Q: The target is a putative cupin superfamily sugar epimerase from Actinomycetes.

Target sequence: MRSDDLIASLDLAPHPEGGCFRRVYTSPLSLGDRAAVTSIYYLMTSAQPEGRLHRNRSDILHYHLEGGPIDYLLLGPDGDLRHERLHADRRDLLVPGGCWKASRLPAGVTYALVAEVVTPGFDFADHEFGTEAALAGSPHLDELRPFLHP

Starting minibinder: MLRGLSMTVRPKERDGRPVSEHRIRYRGETYVLVAEKIDPESDSQRARVVEVRASGGPISPELRSYLEMLAAFAMLFGLPEFLEWVER

Computed backbone of the complex, before any changes:
């Protein structure tokens, strides 16, 4: 499978959100208490076609590199839910800091490879997994519930 | 890729605060990471690593970030849930 080749050639490791990734770059420059920028490869496969709902302090730029389409569910701090798709006809997406993000592969898609660029650079202390309590006031909770950790 | 990974976890105390000590064996090396929950009274699922020790030389930022993520995940969701995830 092409996804197995990508995991091997890019040296990807499993991610707790789902999928596989590797850190590609950590800037030697600082922005506050973080590296100025970090970036990863991120691979989602049909074996785990959902990325768990999470929020980060930093902006995350996404660039579609290879494979089929990947969908994002984005819940902004204003409470609005957006659905965005990355593929050949739209290859970039900014998820601003403070926005909840979940992802999934559409049915029939076997993999998608994305680059993610994070600024200020990624630190797990800035990462928060979605919970039912965090979403309790949202009219979108039922749609987002499948993306929460069990 | 996660074959040969193992982790043990001990509750500990640091400056009067509860912490979790994670001993991780990864790719033939042993690392010790100390983690704590951020805002433990809240419903948020956030953690940080406050100490990293390695038996070898310096750790690349990439490896450090991955080990920190493993320790934080195990702390937030428990060692049994972590080990099930590792074995998938």
């Amino acid at each position: 499978m092409r996804s197995d080749d990508l995991i091997a050639s890019l040296d990807l490791a499993p991610h707790p959100e789902g999928g596989c990734f590797r850190r590609v770059y950590t800037s030697p420059l600082s922005l506050g208490d973080r590296a100025a920028v970090t970036s990863i490869y991120y691979l989602m496969t049909s074996a785990q076609p959902e990325g768990r709902l999470h929020r980060n302090r930093s902006d995350i730029l996404h660039y579609h590199l290879e494979g089929g389409p990947i969908d994002y569910l984005l819940l902004g701090p204003d409470g609005d839910l957006r659905h965005e798709r990355l593929h050949a006809d739209r290859r970039d997406l900014l998820v601003p800091g403070g926005c909840w993000k979940a992802s999934r592969l559409p049915a029939g898609v076997t993999y998608a490879l994305v680059a993610e660029v994070v600024t200020p650079g990624f630190d797990f202390a800035d990462h928060e997994f979605g919970t039912e309590a965090a979403l309790a006031g949202s009219p979108h909770l039922d749609e987002l519930r499948p993306f929460l950790h069990p | 890729m996660l074959r040969g990974l193992s982790m043990t976890v001990r509750p500990k105390e640091r400056d009067g605060r509860p912490v979790s000590e994670h001993r991780i064996r990864y790719r033939g090396e042993t690392y010790v990471l100390v983690a704590e929950k951020i805002d433990p009274e809240s419903d948020s699922q956030r953690a940080r690593v406050v100490e990293v020790r390695a038996s070898g030389g310096p750790i690349s930022p990439e490896l450090r970030s991955y080990l920190e993520m493993l320790a934080a995940f195990a702390m937030l969701f428990g060692l049994p849930e972590f080990l099930e995830w590792v074995e998938r």

A: All structures and binding effects here are computed predictions, not experimental measurements.

Q: What does changing the binder's Y to R at position 66 do?

A: It is predicted to impair binding sharply. Y66, in the first helix, rests against the target's A13 and F21 and hydrogen bonds to the P14 backbone. The mutant cannot be placed reliably, so this sequence may depend on those contacts.

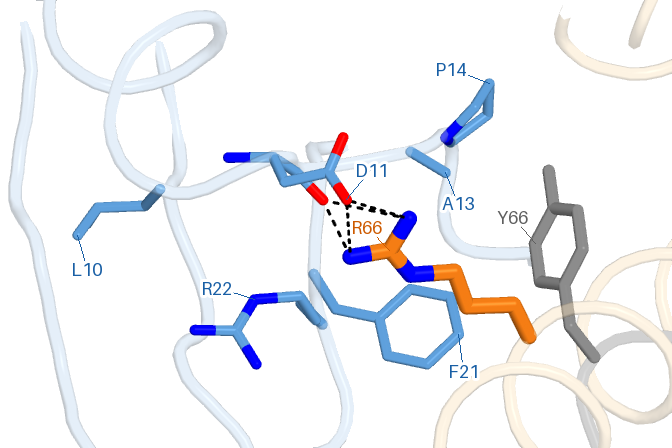
Y to R at position 66 near target A13, P14 and F21, with the old side chain gray, the new one orange and target residues blue. Each close-up shows one of several predicted models, with close polar atoms joined by dashes; the text counts only contacts that most of the models share.

Q: What about L to R at position 2, S to D at 44, R to V at 48 and F to E at 73?

A: Predicted binding is impaired, and the mutant's placement is uncertain. The original residues touch target P14, E128, A125 and the P16/H149 pair, respectively. Putting charges on nonpolar contacts, or an acid beside E128, could be costly.

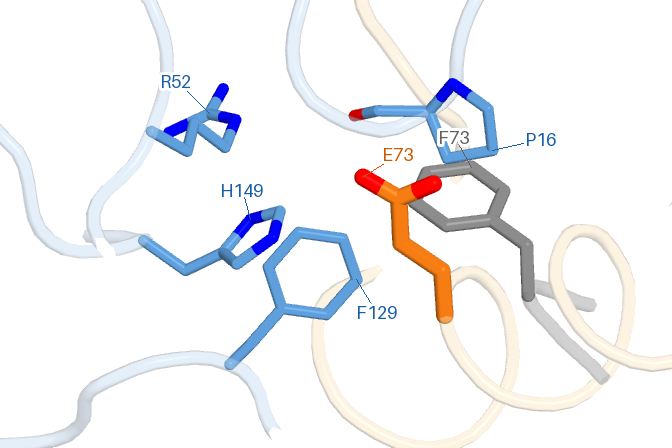
F to E at position 73, with target P16 and H149.

Q: And R to L at position 48 with M to W at 69?

A: The pair is predicted to impair binding severely, leaving no dependable pose. Strand residue R48 meets target A125, while helical M69 nestles among H15, P16, F21 and F124. Tryptophan may be too bulky there, though either change could be responsible.

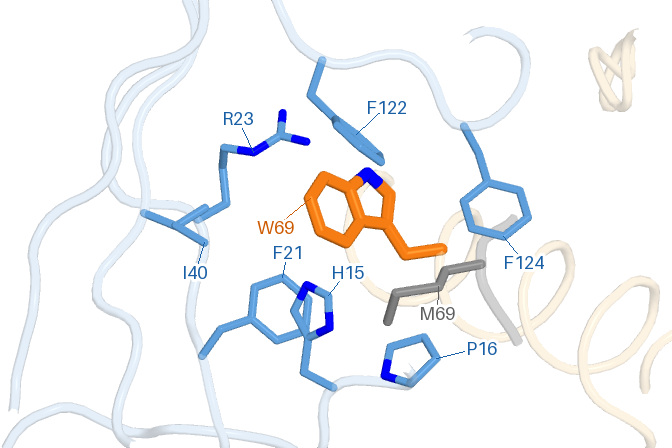
M to W at position 69, with target H15, P16, F21 and F124.

Q: Suppose S goes to R at position 44, Q to R at 45 and Y to R at 66?

A: The prediction is heavily impaired binding, with no clear docking arrangement. Loop residues 44 and 45 normally meet target E128 and F129. The change at 66 is damaging alone in this background, so little can be inferred about the other two.

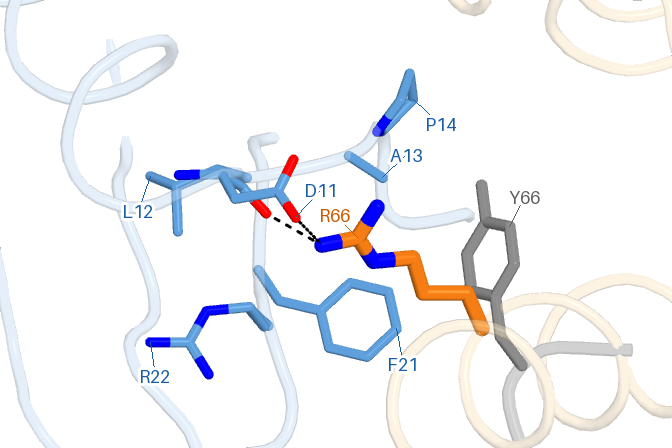
Y to R at position 66, with target A13, P14 and F21.

Q: How about S to R at position 44, Q to R at 45 and S to Q at 65?

A: These are predicted to improve binding, and the mutant becomes the parent sequence. Where serine merely touches target E128, R44 forms a salt bridge, despite the positive R55 nearby. R45 keeps the backbone hydrogen bond and packing with target F129 and also reaches T131. Q65 trades serine's hydrogen bond to target R23 for packing against F21, R23 and F122. Charge pairing and longer reach may both help.

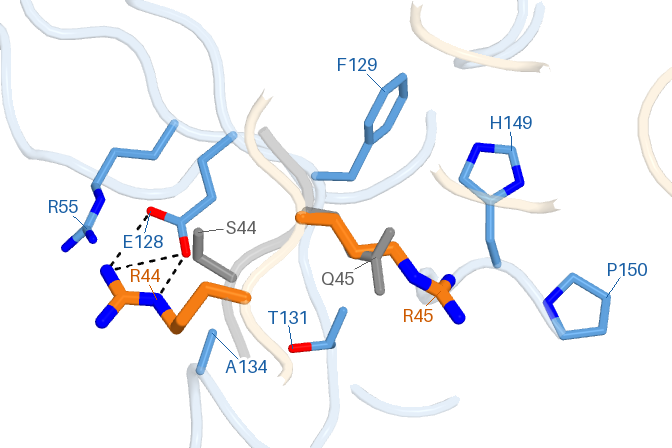
S to R at position 44 and Q to R at 45, with target R55, E128, F129 and T131.

Q: What comes of Y to R at position 66, M to F at 69, F to Y at 73 and E to A at 81?

A: Binding is predicted to improve, so all four enter the parent sequence. R66 gives up target P14 and F21 but gains a salt bridge and a hydrogen bond with D11, although R22 is close. F69 adds target F122 to methionine's contacts, Y73 still meets P16 and H149, and A81 loses a marginal touch on P150. Binder L76 also gains contact with target F124. Given the earlier mutants, arginine's effect at 66 seems to depend on the surrounding sequence.

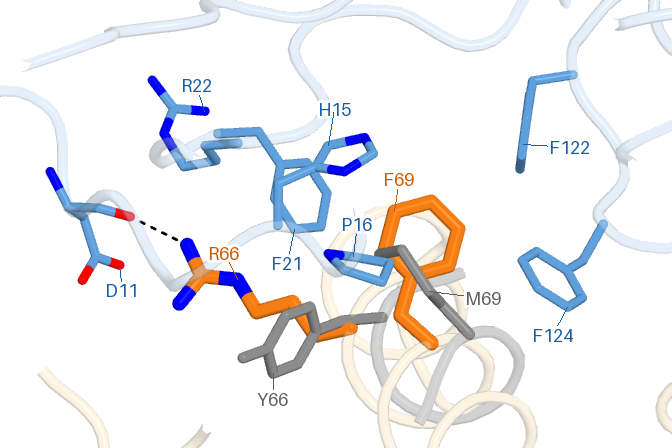
M to F at position 69 and Y to R at 66, with target D11, F21, F122 and F124.

Q: And L to F at position 76?

A: This change is predicted to improve binding and joins the parent sequence. Leucine in the first helix touches target F124 and F129, whereas phenylalanine concentrates on F129, plausibly benefiting from ring-to-ring packing. Binder V49 now meets target F124, while binder R48 leaves A125.

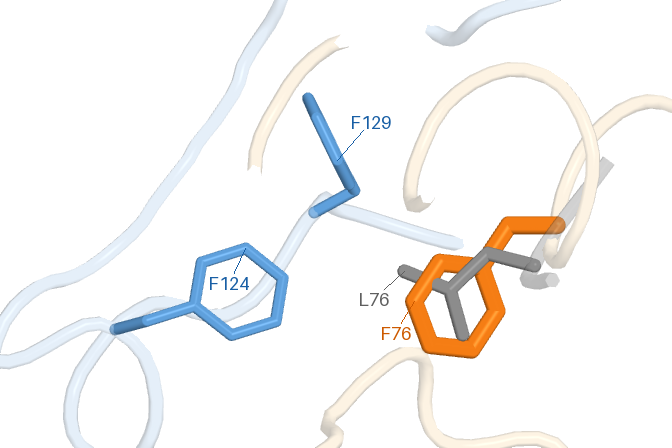
L to F at position 76, with target F124 and F129.

Q: What about R to H at position 27, R to E at 45, R to K at 46 and F to L at 77?

A: Predicted binding is badly impaired, and no trustworthy pose emerges. In the parent sequence, R27 pairs with target D11, R45 lies along F129 to T131, R46 touches E128, and F77 meets F129 and H149. Shorter, mostly neutral histidine would probably lose the salt bridge, but any of the changes may contribute.

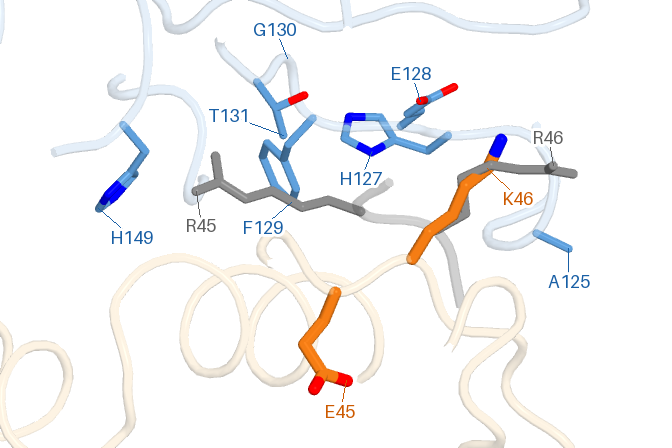
R to E at position 45 and R to K at 46, overlaid on the parent sequence's pose near target E128 and F129.

Q: How does the binder fare with A to M at position 47, V to I at 49, E to A at 62 and F to I at 69?

A: The mutant is predicted to impair binding greatly. M47 turns alanine's faint touch on target F124 into packing, but I49 loses valine's contact there. A62 still meets target R22 and R23, shedding a charge that repels D11 but could complement those arginines. I69 keeps target H15, P16, F21 and F124 while losing F122, H127 and F129, suggesting that its short, branched side chain fills the site poorly.

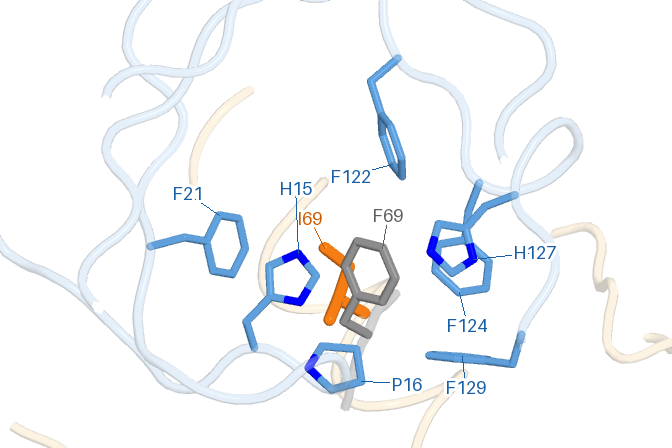
F to I at position 69, with target F21, F122, F124, H127 and F129.

Q: Take M to Y at position 1, I to W at 38, R to L at 46 and R to K at 66.

A: A large impairment of binding is predicted, with the pose unresolved. The original residues meet the target around P14, A125, E128 and D11, respectively. The new rings may crowd their sites, and lysine may not reproduce arginine's hydrogen bonding to D11.

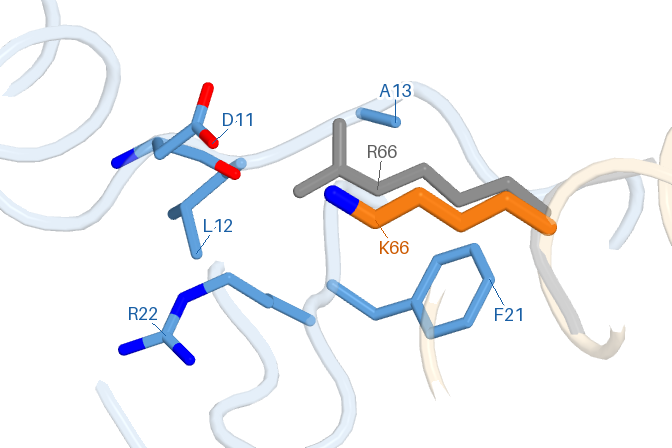
R to K at position 66, overlaid on the parent sequence's pose near target D11 and A13.

Q: And A to Y at position 47 with W to Y at 85?

A: Together they are predicted to impair binding drastically, and the fit becomes uncertain. A47 only grazes target F124 and A125, while W85, in the second helix, covers P14, H15 and P16. Tyrosine might be too large at the first site or too small at the second.

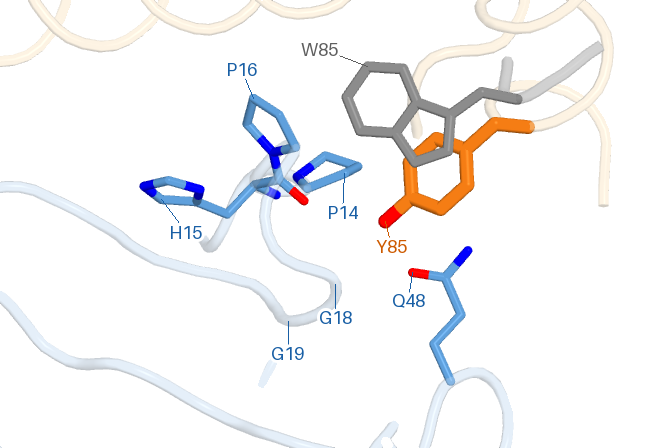
W to Y at position 85, overlaid on the parent sequence's pose near target P14, H15 and P16.

Q: What follows from L to I at position 2, E to R at 62, F to I at 69 and Y to F at 73?

A: Binding is strongly impaired in the prediction, with no reliable placement. L2 and Y73 normally touch target P14 and P16, respectively. Arginine at 62 would face the target's positive R22 and R23, and isoleucine may again underfill the site at 69.

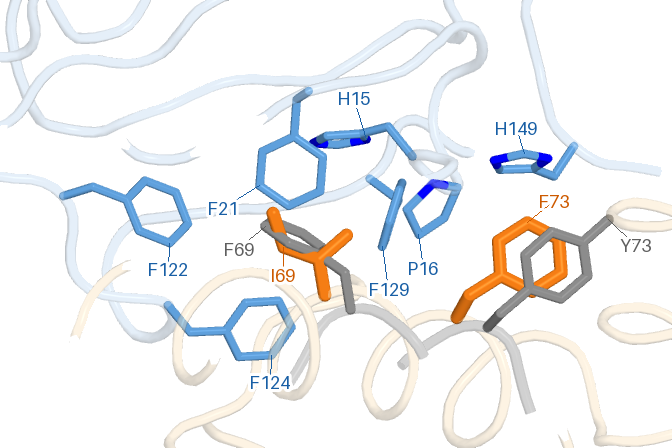
F to I at position 69 and Y to F at 73, with target P16, F21, F124 and H149.

Q: What about R to Y at position 45?

A: Alone, it is predicted to impair binding severely, leaving the pose in doubt. R45 hydrogen bonds to the target backbone at F129 and G130 and lies against F129 and T131. Since glutamine is also accommodated, this spot may need a flexible side chain more than a stiff ring.

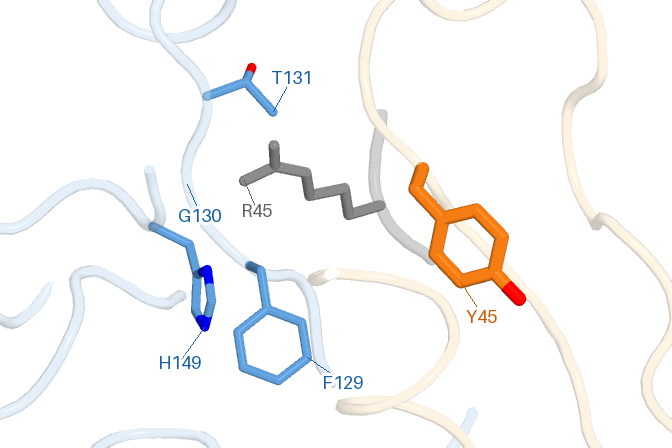
R to Y at position 45, overlaid on the parent sequence's pose near target F129, G130 and T131.

Q: And R to Y at position 46, A to L at 47 and F to W at 69?

A: The model predicts greatly impaired binding and finds no convincing arrangement. The changes remove a positive charge beside target E128 and add bulk near F124. Both mutants with tryptophan at 69 fare badly, consistent with crowding, though neither isolates it.

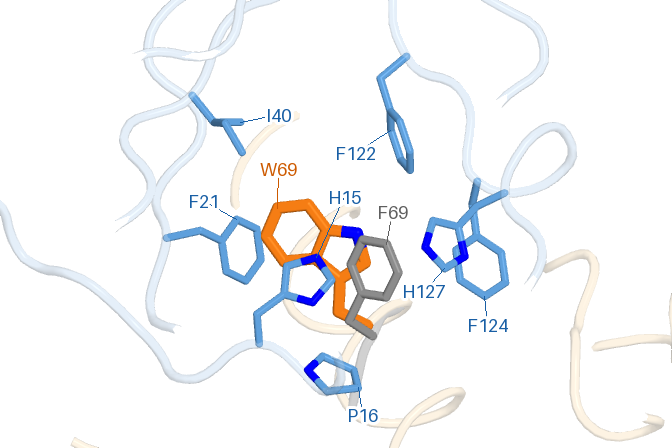
F to W at position 69, overlaid on the parent sequence's pose near target H15, F21 and F124.

Q: How about E to D at position 62, F to M at 69 and F to M at 77?

A: This set is predicted to impair binding substantially. D62 stays against target R22 and R23 and gains a hydrogen bond to the R23 backbone. However, M69 loses target F21, F122 and F129, and M77 leaves F129 and H149 for P150. Binder R66 also shifts toward target F21, losing its D11 salt bridge. These combined losses may explain the drop.

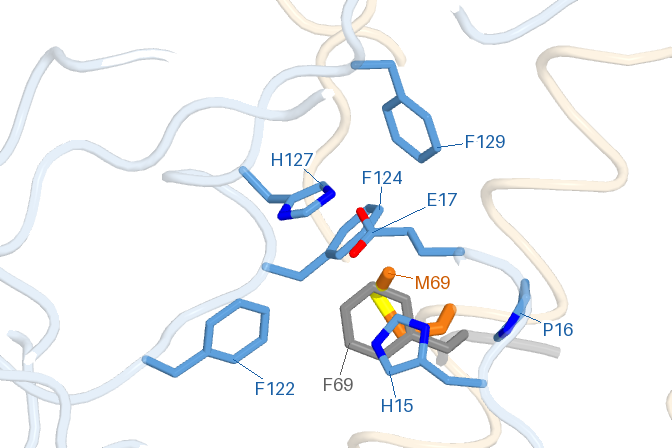
F to M at position 69, with target H15, P16, F122 and F124.

Q: What happens with I to M at position 38 and F to M at 69?

A: Improved binding is predicted, and the parent sequence takes both changes. Loop residue M38 touches target A125, as isoleucine does. M69 gives up target H127 and F129 but here keeps H15, P16, F21, F122 and F124, while binder F77 gains target R52. The contacts do not clearly explain the gain, but they suggest that methionine alone does not account for the previous mutant's drop.

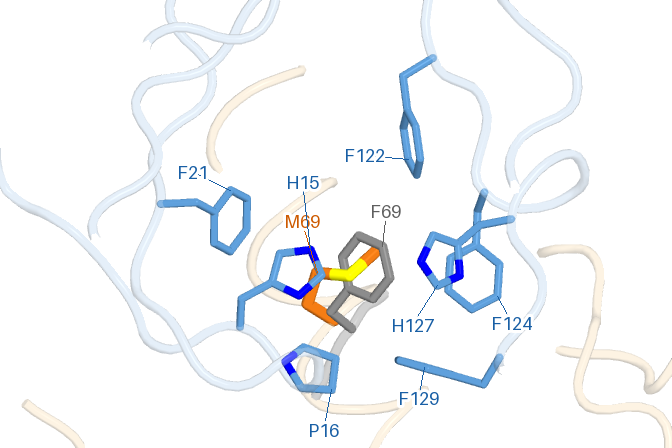
F to M at position 69, with target H15, P16, F21, F122 and F124.

Q: Consider D to G at position 43, R to D at 44, A to V at 47 and F to L at 77.

A: Predicted binding is deeply impaired, without a credible pose. D43 and A47 only brush the target, but aspartate at 44 would replace the E128 salt bridge with repulsion. Leucine may also fall short of F77's reach across target R52, F129 and H149.

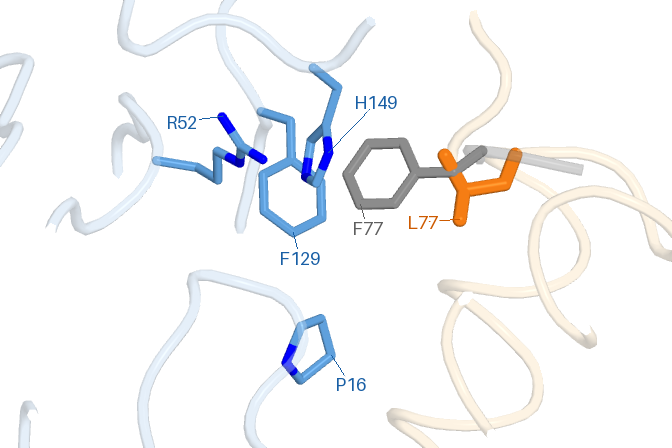
F to L at position 77, with target R52, F129 and H149.

Q: And R to Q at position 27, D to R at 43 and A to V at 47?

A: These are predicted to impair binding markedly, and the placement is unreliable. Glutamine cannot keep R27's salt bridge to target D11. The other changes enlarge residues that skim target T131 and F124, so crowding is also possible.

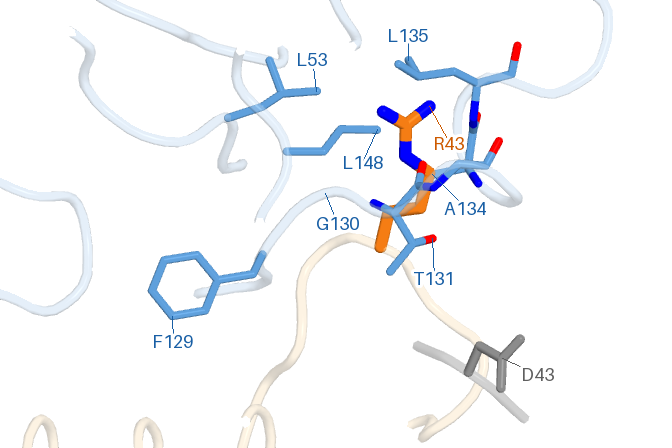
D to R at position 43, overlaid on the parent sequence's pose near target F129, G130 and T131.

Q: Which design is best overall?

A: The mutant that gains M38 and regains M69. It also carries R44, R45, Q65, R66, Y73, F76 and A81, and is predicted to improve binding greatly over the start, with a confidently modelled interface.

Final sequence: MLRGLSMTVRPKERDGRPVSEHRIRYRGETYVLVAEKMDPESDRRRARVVEVRASGGPISPELRQRLEMLAAYAMFFGLPAFLEWVER

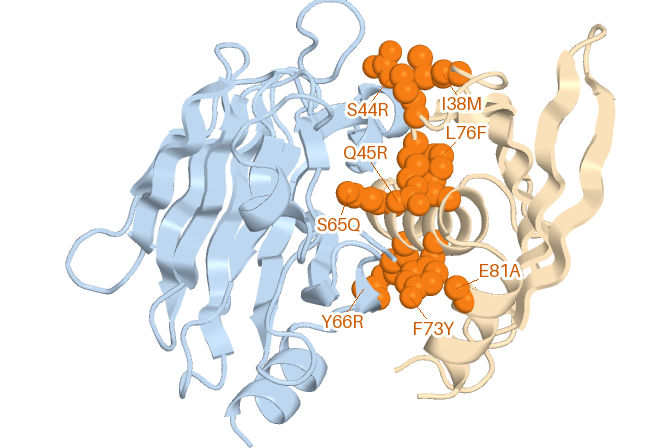
The final complex, with the target pale blue, the binder pale orange and side chains that differ from the start as orange spheres.

Q: What does this target want from a binder?

A: The predictions favor a nonpolar center: methionine or phenylalanine at binder position 69 among target H15, P16, F21, F122 and F124, with aromatics at 73 for P16, 76 and 77 for F129, and 85 for P14 and H15. Around it, they favor arginine at 44 for target E128, at 27 for D11 and, in the right background, at 66 for D11 too. Flexible polar side chains suit 45, beside target F129, and 65, beside R23.

They disfavor tyrosine at 45 most directly. Evidence from combined changes also argues against tryptophan or isoleucine at 69, acids at 44 or 73, anything larger than alanine at 47, and replacing R27 or F77.